# Minibinder substitutions against a DUF4286 protein

The binder covers a β-sheet face, one edge strand and nearby loops of a DUF4286 domain-containing protein from Bacteroidota. The starting design, a 66-residue minibinder, lays helix 1 across that face and pairs strand 2 with the sheet's edge. All structures and changes in binding described here are computed predictions, and none has been measured.

Target sequence: MIIYNVTIKVDWSIAEDWEKWMKEEYIPELLETGCFDKHQLVRLLQVDETEGPTYATQYYAPTLTKYDHYLQYYAPALRKKVTEKWGQKYVDFRTLMQVVE

Starting design: MRYEATIIIRAPDAEPEVIRLAREAVEGVLVPILERNGIKRARQKATATHKGKEYPAEVEITLTEQ

Modelled complex:
């Protein structure tokens, strides 16, 4: 099982709208690709929030093949959506892990 | 049980904001996942986005039981 984790800090000016958009539009669209079976959206506590809150979303894919399919066919358009909508008001950090047990 | 985490982040040309977020991601998300799964060492590629540009990164994490 593959965990695709996206950690993001969003400016306070967009935080409420961004969270609503994630829940109502972006995450549903990403899950509709069929590449991920579940997700979890969390907010990191006890971090520096001077510039804005920090969230992380874990997307769970059953296999690396499913993740690679997402990366090839869907990720460019979905990542472009984030950049076009929110501009320079966020920073993210994306990592990939495999559950070995 | 206590762990000491050694974290190395290699992100050439990344702005300080990227490095700060990468540290938060490693400490707040990745390390807890590794601890929960009994994984003592991980090295992985990562990617950051800042101001519409992508930055490659690498993360190395070692957990040492104290």
């Amino acid at each position: 099982m593959i965990i695709y984790n996206v950690t993001i800090k969003v400016d306070w000016s967009i935080a409420e709208d961004w969270e609503k958009w994630m829940k109502e539009e972006y995450i549903p669209e990403l899950l509709e690709t069929g590449c991920f079976d579940k997700h979890q959206l969390v907010r990191l506590l006890q971090v520096d929030e001077t510039e804005g809150p920090t969230y992380a979303t874990q997307y769970y894919a059953p296999t690396l093949t499913k993740y690679d399919h997402y990366l090839q066919y869907y990720a460019p358009a979905l990542r472009k959506k984030v950049t076009e909508k929110w501009g320079q008001k966020y920073v993210d950090f994306r990592t990939l892990m495999q559950v070995v047990e | 049980m206590r762990y000491e985490a050694t974290i190395i982040i290699r992100a050439p040309d990344a702005e300080p904001e990227v490095i700060r977020l990468a540290r938060e991601a490693v400490e707040g998300v990745l390390v807890p996942i590794l601890e929960r799964n009994g994984i003592k060492r991980a090295r992985q590629k990562a990617t950051a986005t800042h101001k519409g540009k992508e930055y490659p990164a690498e993360v190395e994490i070692t957990l040492t039981e104290q």

Each design alters the current lead, initially the starting design, and is compared with it.

## Design 1

With G28R, I39V and A46I, the modelled interface deteriorates sharply. Ala46, on binder strand 2, rests against target Phe93, whereas Gly28 and Ile39 only graze the target. The variant cannot be placed reliably. Isoleucine may crowd the sheet, though any of the substitutions could be responsible.

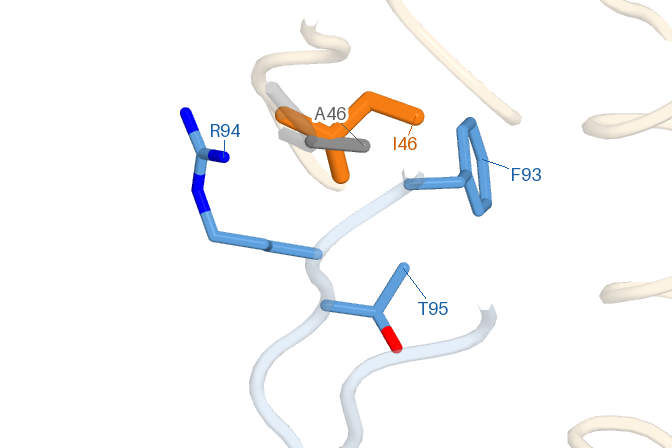
A46I beside target Phe93, Arg94 and Thr95, with the old side chain gray, the new one orange and target residues blue. Dashes in these pictures mark polar contacts in a single prediction; a bond that most other predictions lack is treated as absent in the text.

## Design 2

A22V with E24R is expected to be a weaker binder. In helix 1, Val22 keeps alanine's contact with target Phe93. Arg24 still hydrogen-bonds to target Thr54 and reaches the target's Leu44 and Asp48 backbone, but gives up the salt bridge to target Lys9. Binder Glu17 takes over that bridge, so the contacts leave the decline unexplained.

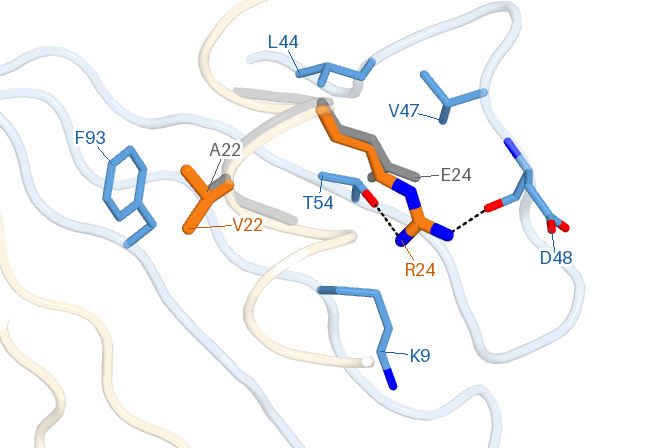
E24R and A22V with target Lys9, Leu44, Val47, Asp48, Thr54 and Phe93.

## Design 3

V29I plus I33E scores about level with the current lead. The longer Ile29 in helix 1 touches target Ala56 as well as Leu44, while Glu33 loses isoleucine's hydrophobic contact with target Met97. A gain and a loss may cancel. Neither substitution is kept.

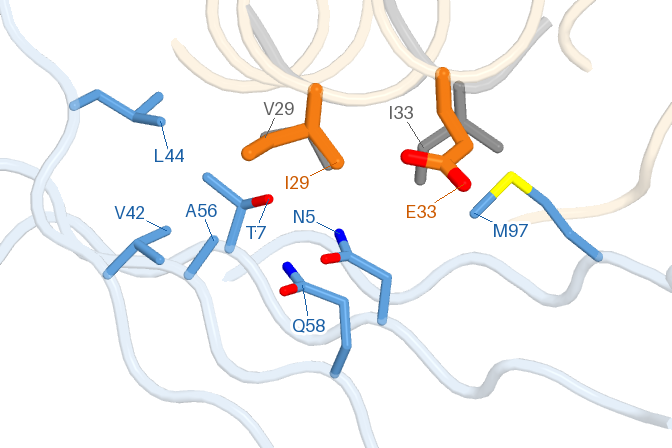
V29I and I33E near target Leu44, Ala56 and Met97.

## Design 4

T47K and A48E together score far below the current lead. Binder Thr47 pairs its backbone with target Arg94, and Ala48 lightly brushes the same target strand. No dependable binding mode emerges. Lysine beside Arg94 or glutamate beside target Asp92 and Phe93 could disturb the pairing.

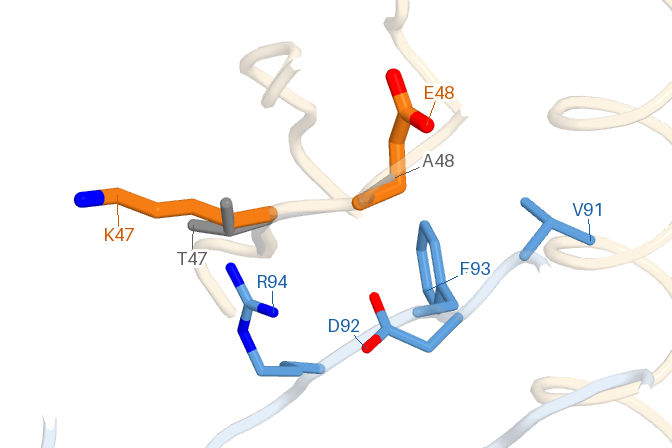
T47K and A48E along target Val91, Asp92, Phe93 and Arg94.

## Design 5

L21V with T47R leaves the modelled interaction essentially unchanged, and is not adopted. Leu21 in helix 1 nestles among target Thr7, Ile8, Val91, Asp92 and Phe93, while the shorter valine meets only Lys9 and Val91. Arg47 preserves the backbone bond to target Arg94 despite their like charges. Positive charge here therefore seems tolerable, which shifts suspicion in design 4 toward A48E.

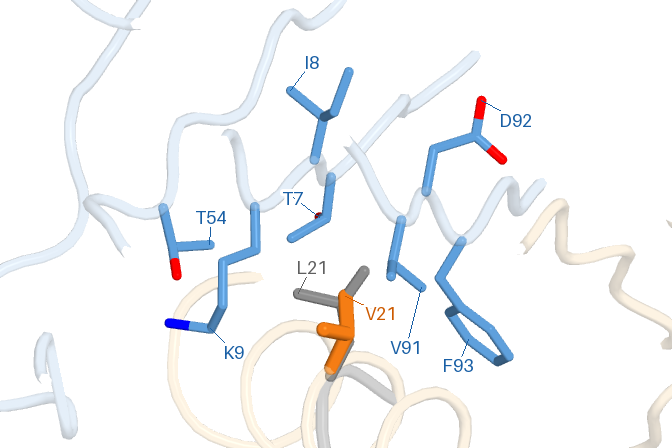
L21V among target Thr7, Ile8, Lys9, Val91 and Phe93.

## Design 6

The modelled interaction gets much weaker with L21F, A46E and E54Q. The binding position becomes uncertain, so only the old contacts offer clues. Phenylalanine may overfill the site of binder Leu21, Glu46 would bring charge against target Phe93, and neutral Gln54 on strand 3 cannot keep glutamate's salt bridges to target Arg79 and Arg94.

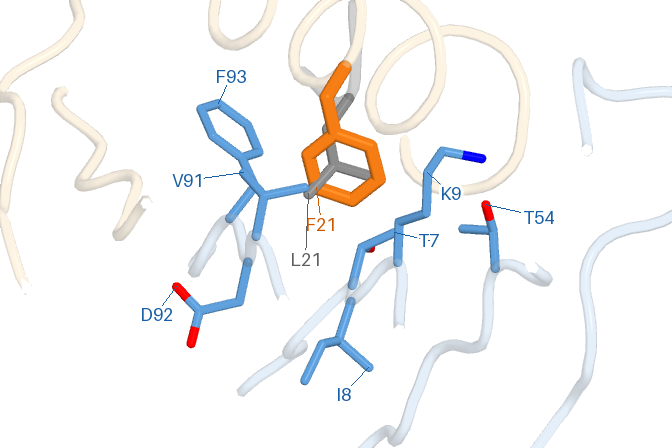
L21F with target Thr7, Ile8, Val91, Asp92 and Phe93.

## Design 7

T47I and H50F improve the modelled interface, and this design becomes the current lead. The partners of strand 2 stay the same: Ile47 pairs with and leans against target Arg94, and Phe50 covers target Val91. Isoleucine favors β-strands and may suit arginine's aliphatic stem, while phenylalanine is a more hydrophobic neighbor for valine than histidine. Their separate contributions are unknown.

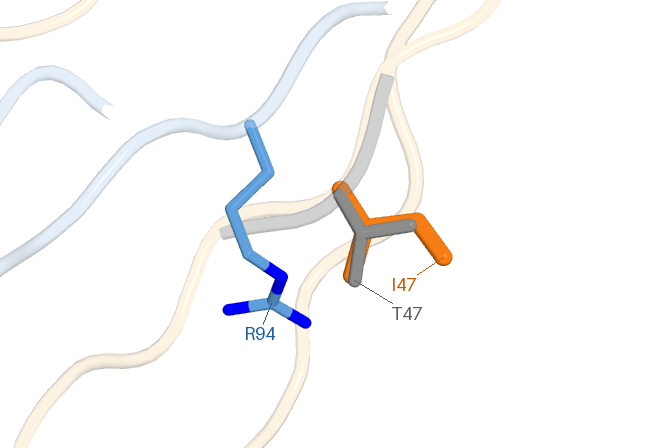
T47I next to target Arg94.

## Design 8

A48N with K51L is expected to be a much weaker binder. In the current lead, Ala48 sits against target Phe93 and loop residue Lys51 against target Gln88. The variant finds no credible placement. As in design 4, a larger polar residue at binder position 48 may not fit, though neither design tests it alone.

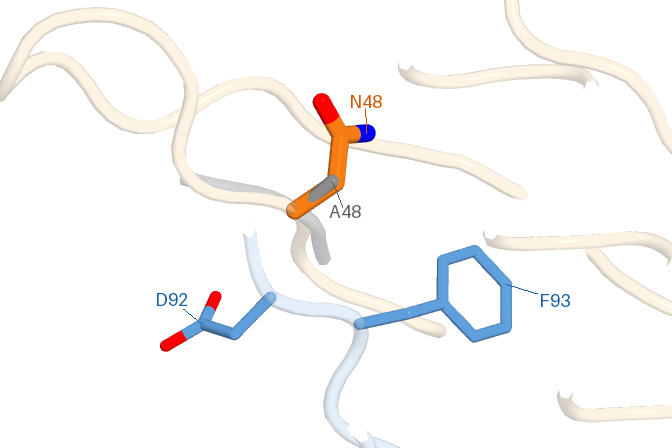
A48N beside target Asp92 and Phe93.

## Design 9

Combining E17H, V29T and F50L makes the modelled interface much poorer. His17 replaces a like-charge approach to target Glu51 with a hydrogen bond, Thr29 adds one to target Asn5, and Leu50 still touches target Val91. However, binder Leu21 loses target Thr7 and Ile8, and binder Glu24 loses its bond to target Thr54. The new hydrogen bonds may come at the cost of how helix 1 sits.

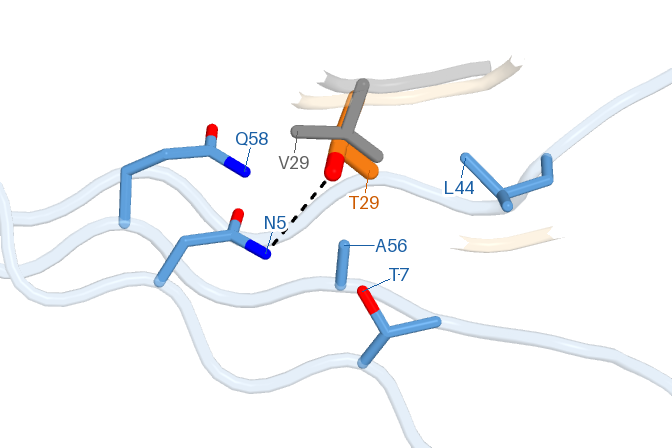
V29T with target Asn5, Thr7, Leu44, Ala56 and Gln58.

## Design 10

N37H, A57I and V59I score below the current lead. His37 in helix 1 makes firmer contact with target Val99. On strand 3, Ile57 now presses against target Phe93, and Ile59 does so as valine did. Added contact evidently need not help, and crowding around the ring is one possible reason.

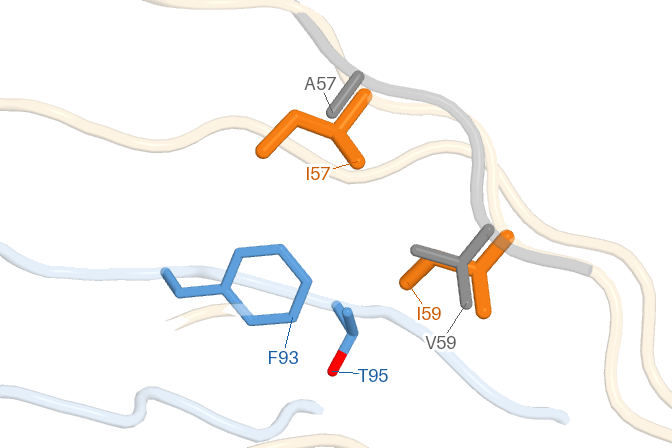
V59I and A57I near target Phe93 and Thr95.

## Design 11

E24K with E54D makes little difference to predicted binding, so the current lead stands. Lys24 hydrogen-bonds to target Thr54 and the Asp48 backbone, while binder Glu17 again takes up the salt bridge to target Lys9. The shorter Asp54 loses its bridge to target Arg94. Neither original glutamate appears indispensable.

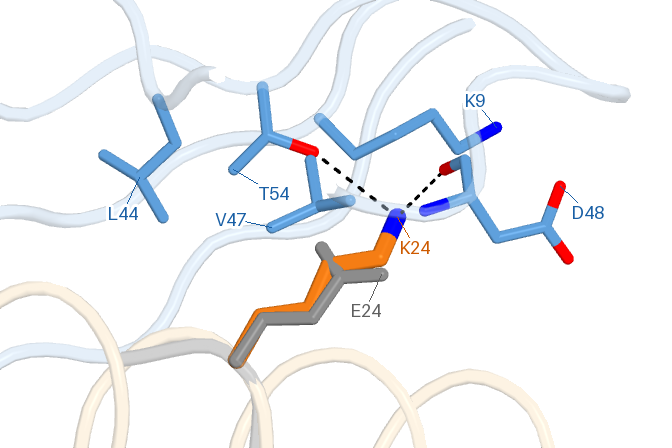
E24K among target Lys9, Leu44, Val47, Asp48 and Thr54.

## Design 12

I33F with A46G is expected to be a stronger binder, and both are carried forward. Phe33 retains the contact with target Met97, an agreeable partner for an aromatic ring, while Gly46 only skims target Phe93. Binder Asn37 gains target Val100, Gln44 bonds to the target's Leu96 backbone, and Ala57 meets target Phe93. Binder Val29 and Leu30 lose target Leu44 and Thr95, respectively. A larger ring and a missing methyl may together let the binder settle differently.

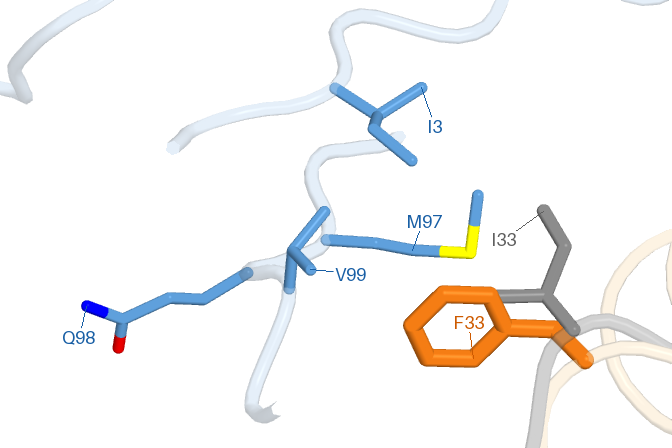
I33F with target Ile3, Met97, Gln98 and Val99.

## Design 13

After G46D, F50H and A57F, the modelled interaction is far weaker. The variant has no well-defined position on the target. His50 was accommodated in the starting design, so the likelier causes are the charge and bulk added at binder positions 46 and 57, both close to target Phe93.

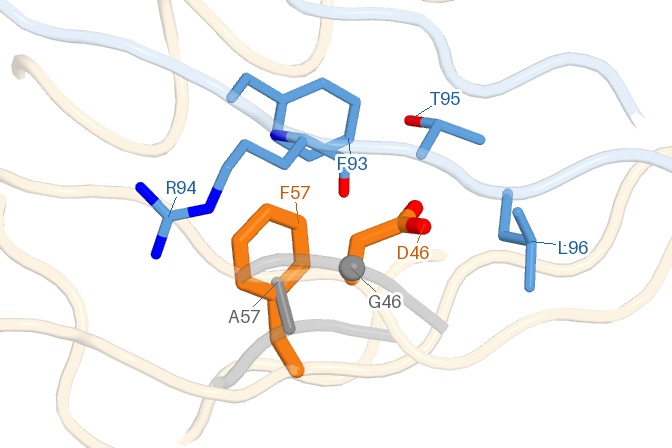
G46D and A57F beside target Phe93, Arg94, Thr95 and Leu96.

## Design 14

R2N, G52F and A57V score above the current lead and replace it. Binder position 2 has no stable target contact before or after. Phe52 gives a previously unengaged loop position contacts with target Thr83, Gly87 and Gln88, a plausible source of the gain, though it is not isolated. Val57 keeps alanine's contact with target Phe93, binder Val59 loses its own, and binder Thr49 adds a hydrogen bond to target Arg79.

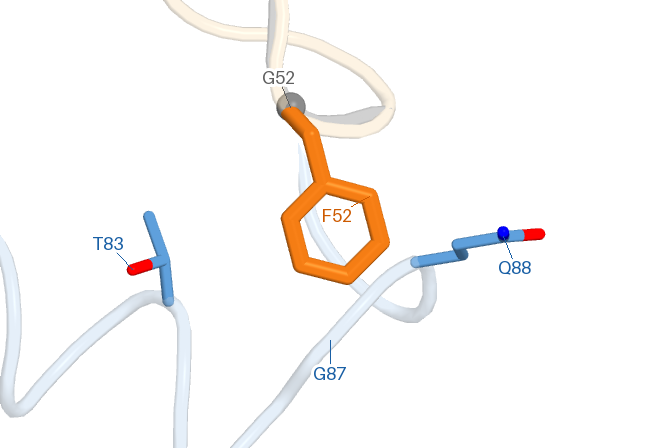
G52F with target Thr83, Gly87 and Gln88.

## Design 15

R20E and A42S cause the modelled interface to deteriorate severely, leaving no trustworthy docked structure. Arg20 in helix 1 forms a salt bridge with target Glu51, whereas Ala42 has no lasting target contact. Charge reversal is the likelier culprit, since it would turn that attraction into repulsion.

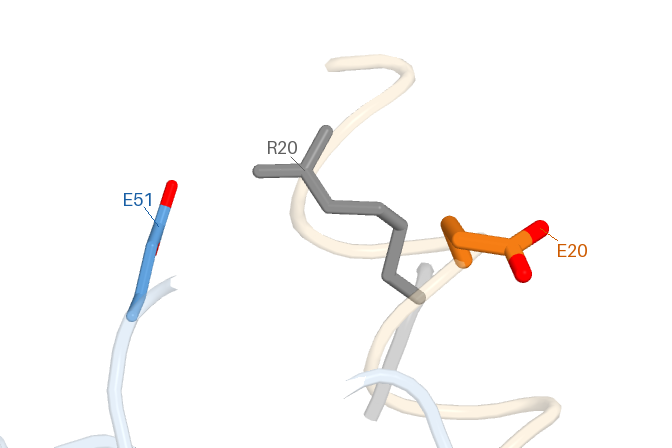
R20E and target Glu51.

## Design 16

V18K with K45P scores far lower than the current lead. Binder Val18 and Lys45 only brush target Val91 and Thr95, respectively, and the variant's placement is unresolved. Proline lacks a backbone NH and could distort strand 2, while lysine puts charge near a hydrophobic patch.

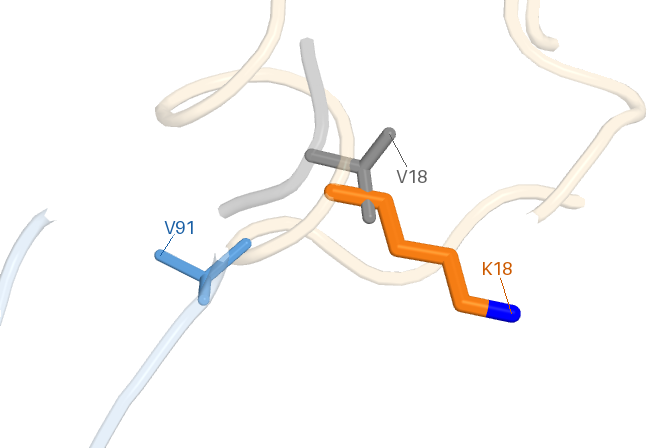
V18K near target Val91, with the variant laid onto the earlier design's pose.

## Design 17

With E15P and K40L, predicted binding gets much weaker and no convincing complex forms. Neither original loop residue touches the target consistently, so the contacts do not explain this. An effect on the binder's own fold is possible.

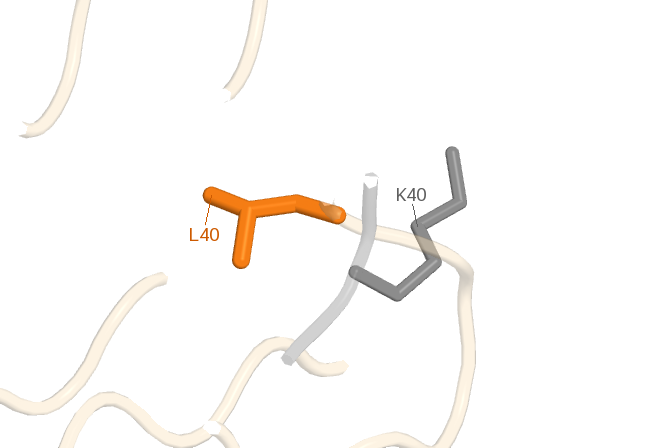
K40L, with the variant laid onto the earlier design's pose and no target residue close enough to draw.

## What the predictions favor

Design 14 is the best overall, carrying R2N, I33F, A46G, T47I, H50F, G52F and A57V. Its interface is modelled with confidence, and it is expected to be a much stronger binder than the starting design.

Final design: MNYEATIIIRAPDAEPEVIRLAREAVEGVLVPFLERNGIKRARQKGIATFKFKEYPVEVEITLTEQ

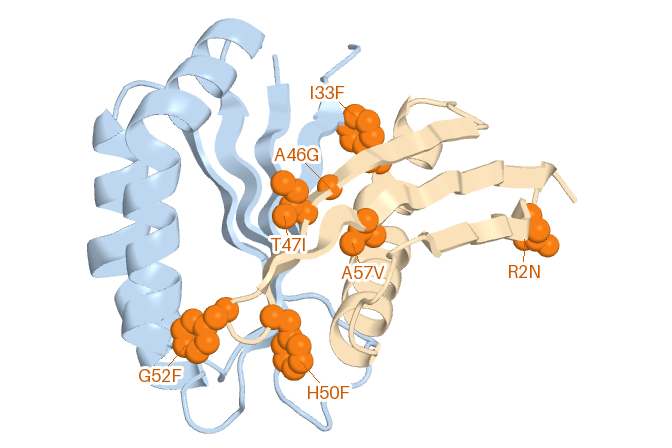
The final complex, with the target pale blue, the binder pale orange and side chains that differ from the start as orange spheres.

The predictions favor an intact strand pairing, from binder Ile47 and Thr49 to target Arg94 and Asp92, alongside compact side chains around target Phe93. These include Leu21, Ala22 and Ala25 on helix 1, and Gly46, Ala48 and Val57 on the strands. Aromatic rings appear to fit farther out, with binder Phe33 on target Met97, Phe50 on target Val91 and Phe52 by target Thr83, Gly87 and Gln88. Binder Arg20 supplies a positive partner for target Glu51, while the salt bridges of binder Glu24 and Glu54 look more negotiable.

The predictions argue against bulk or charge at binder positions 46 and 48, anything larger than valine at 57, an acid at 20 and proline in strand 2. Because substitutions always come in groups, each of these preferences is an inference.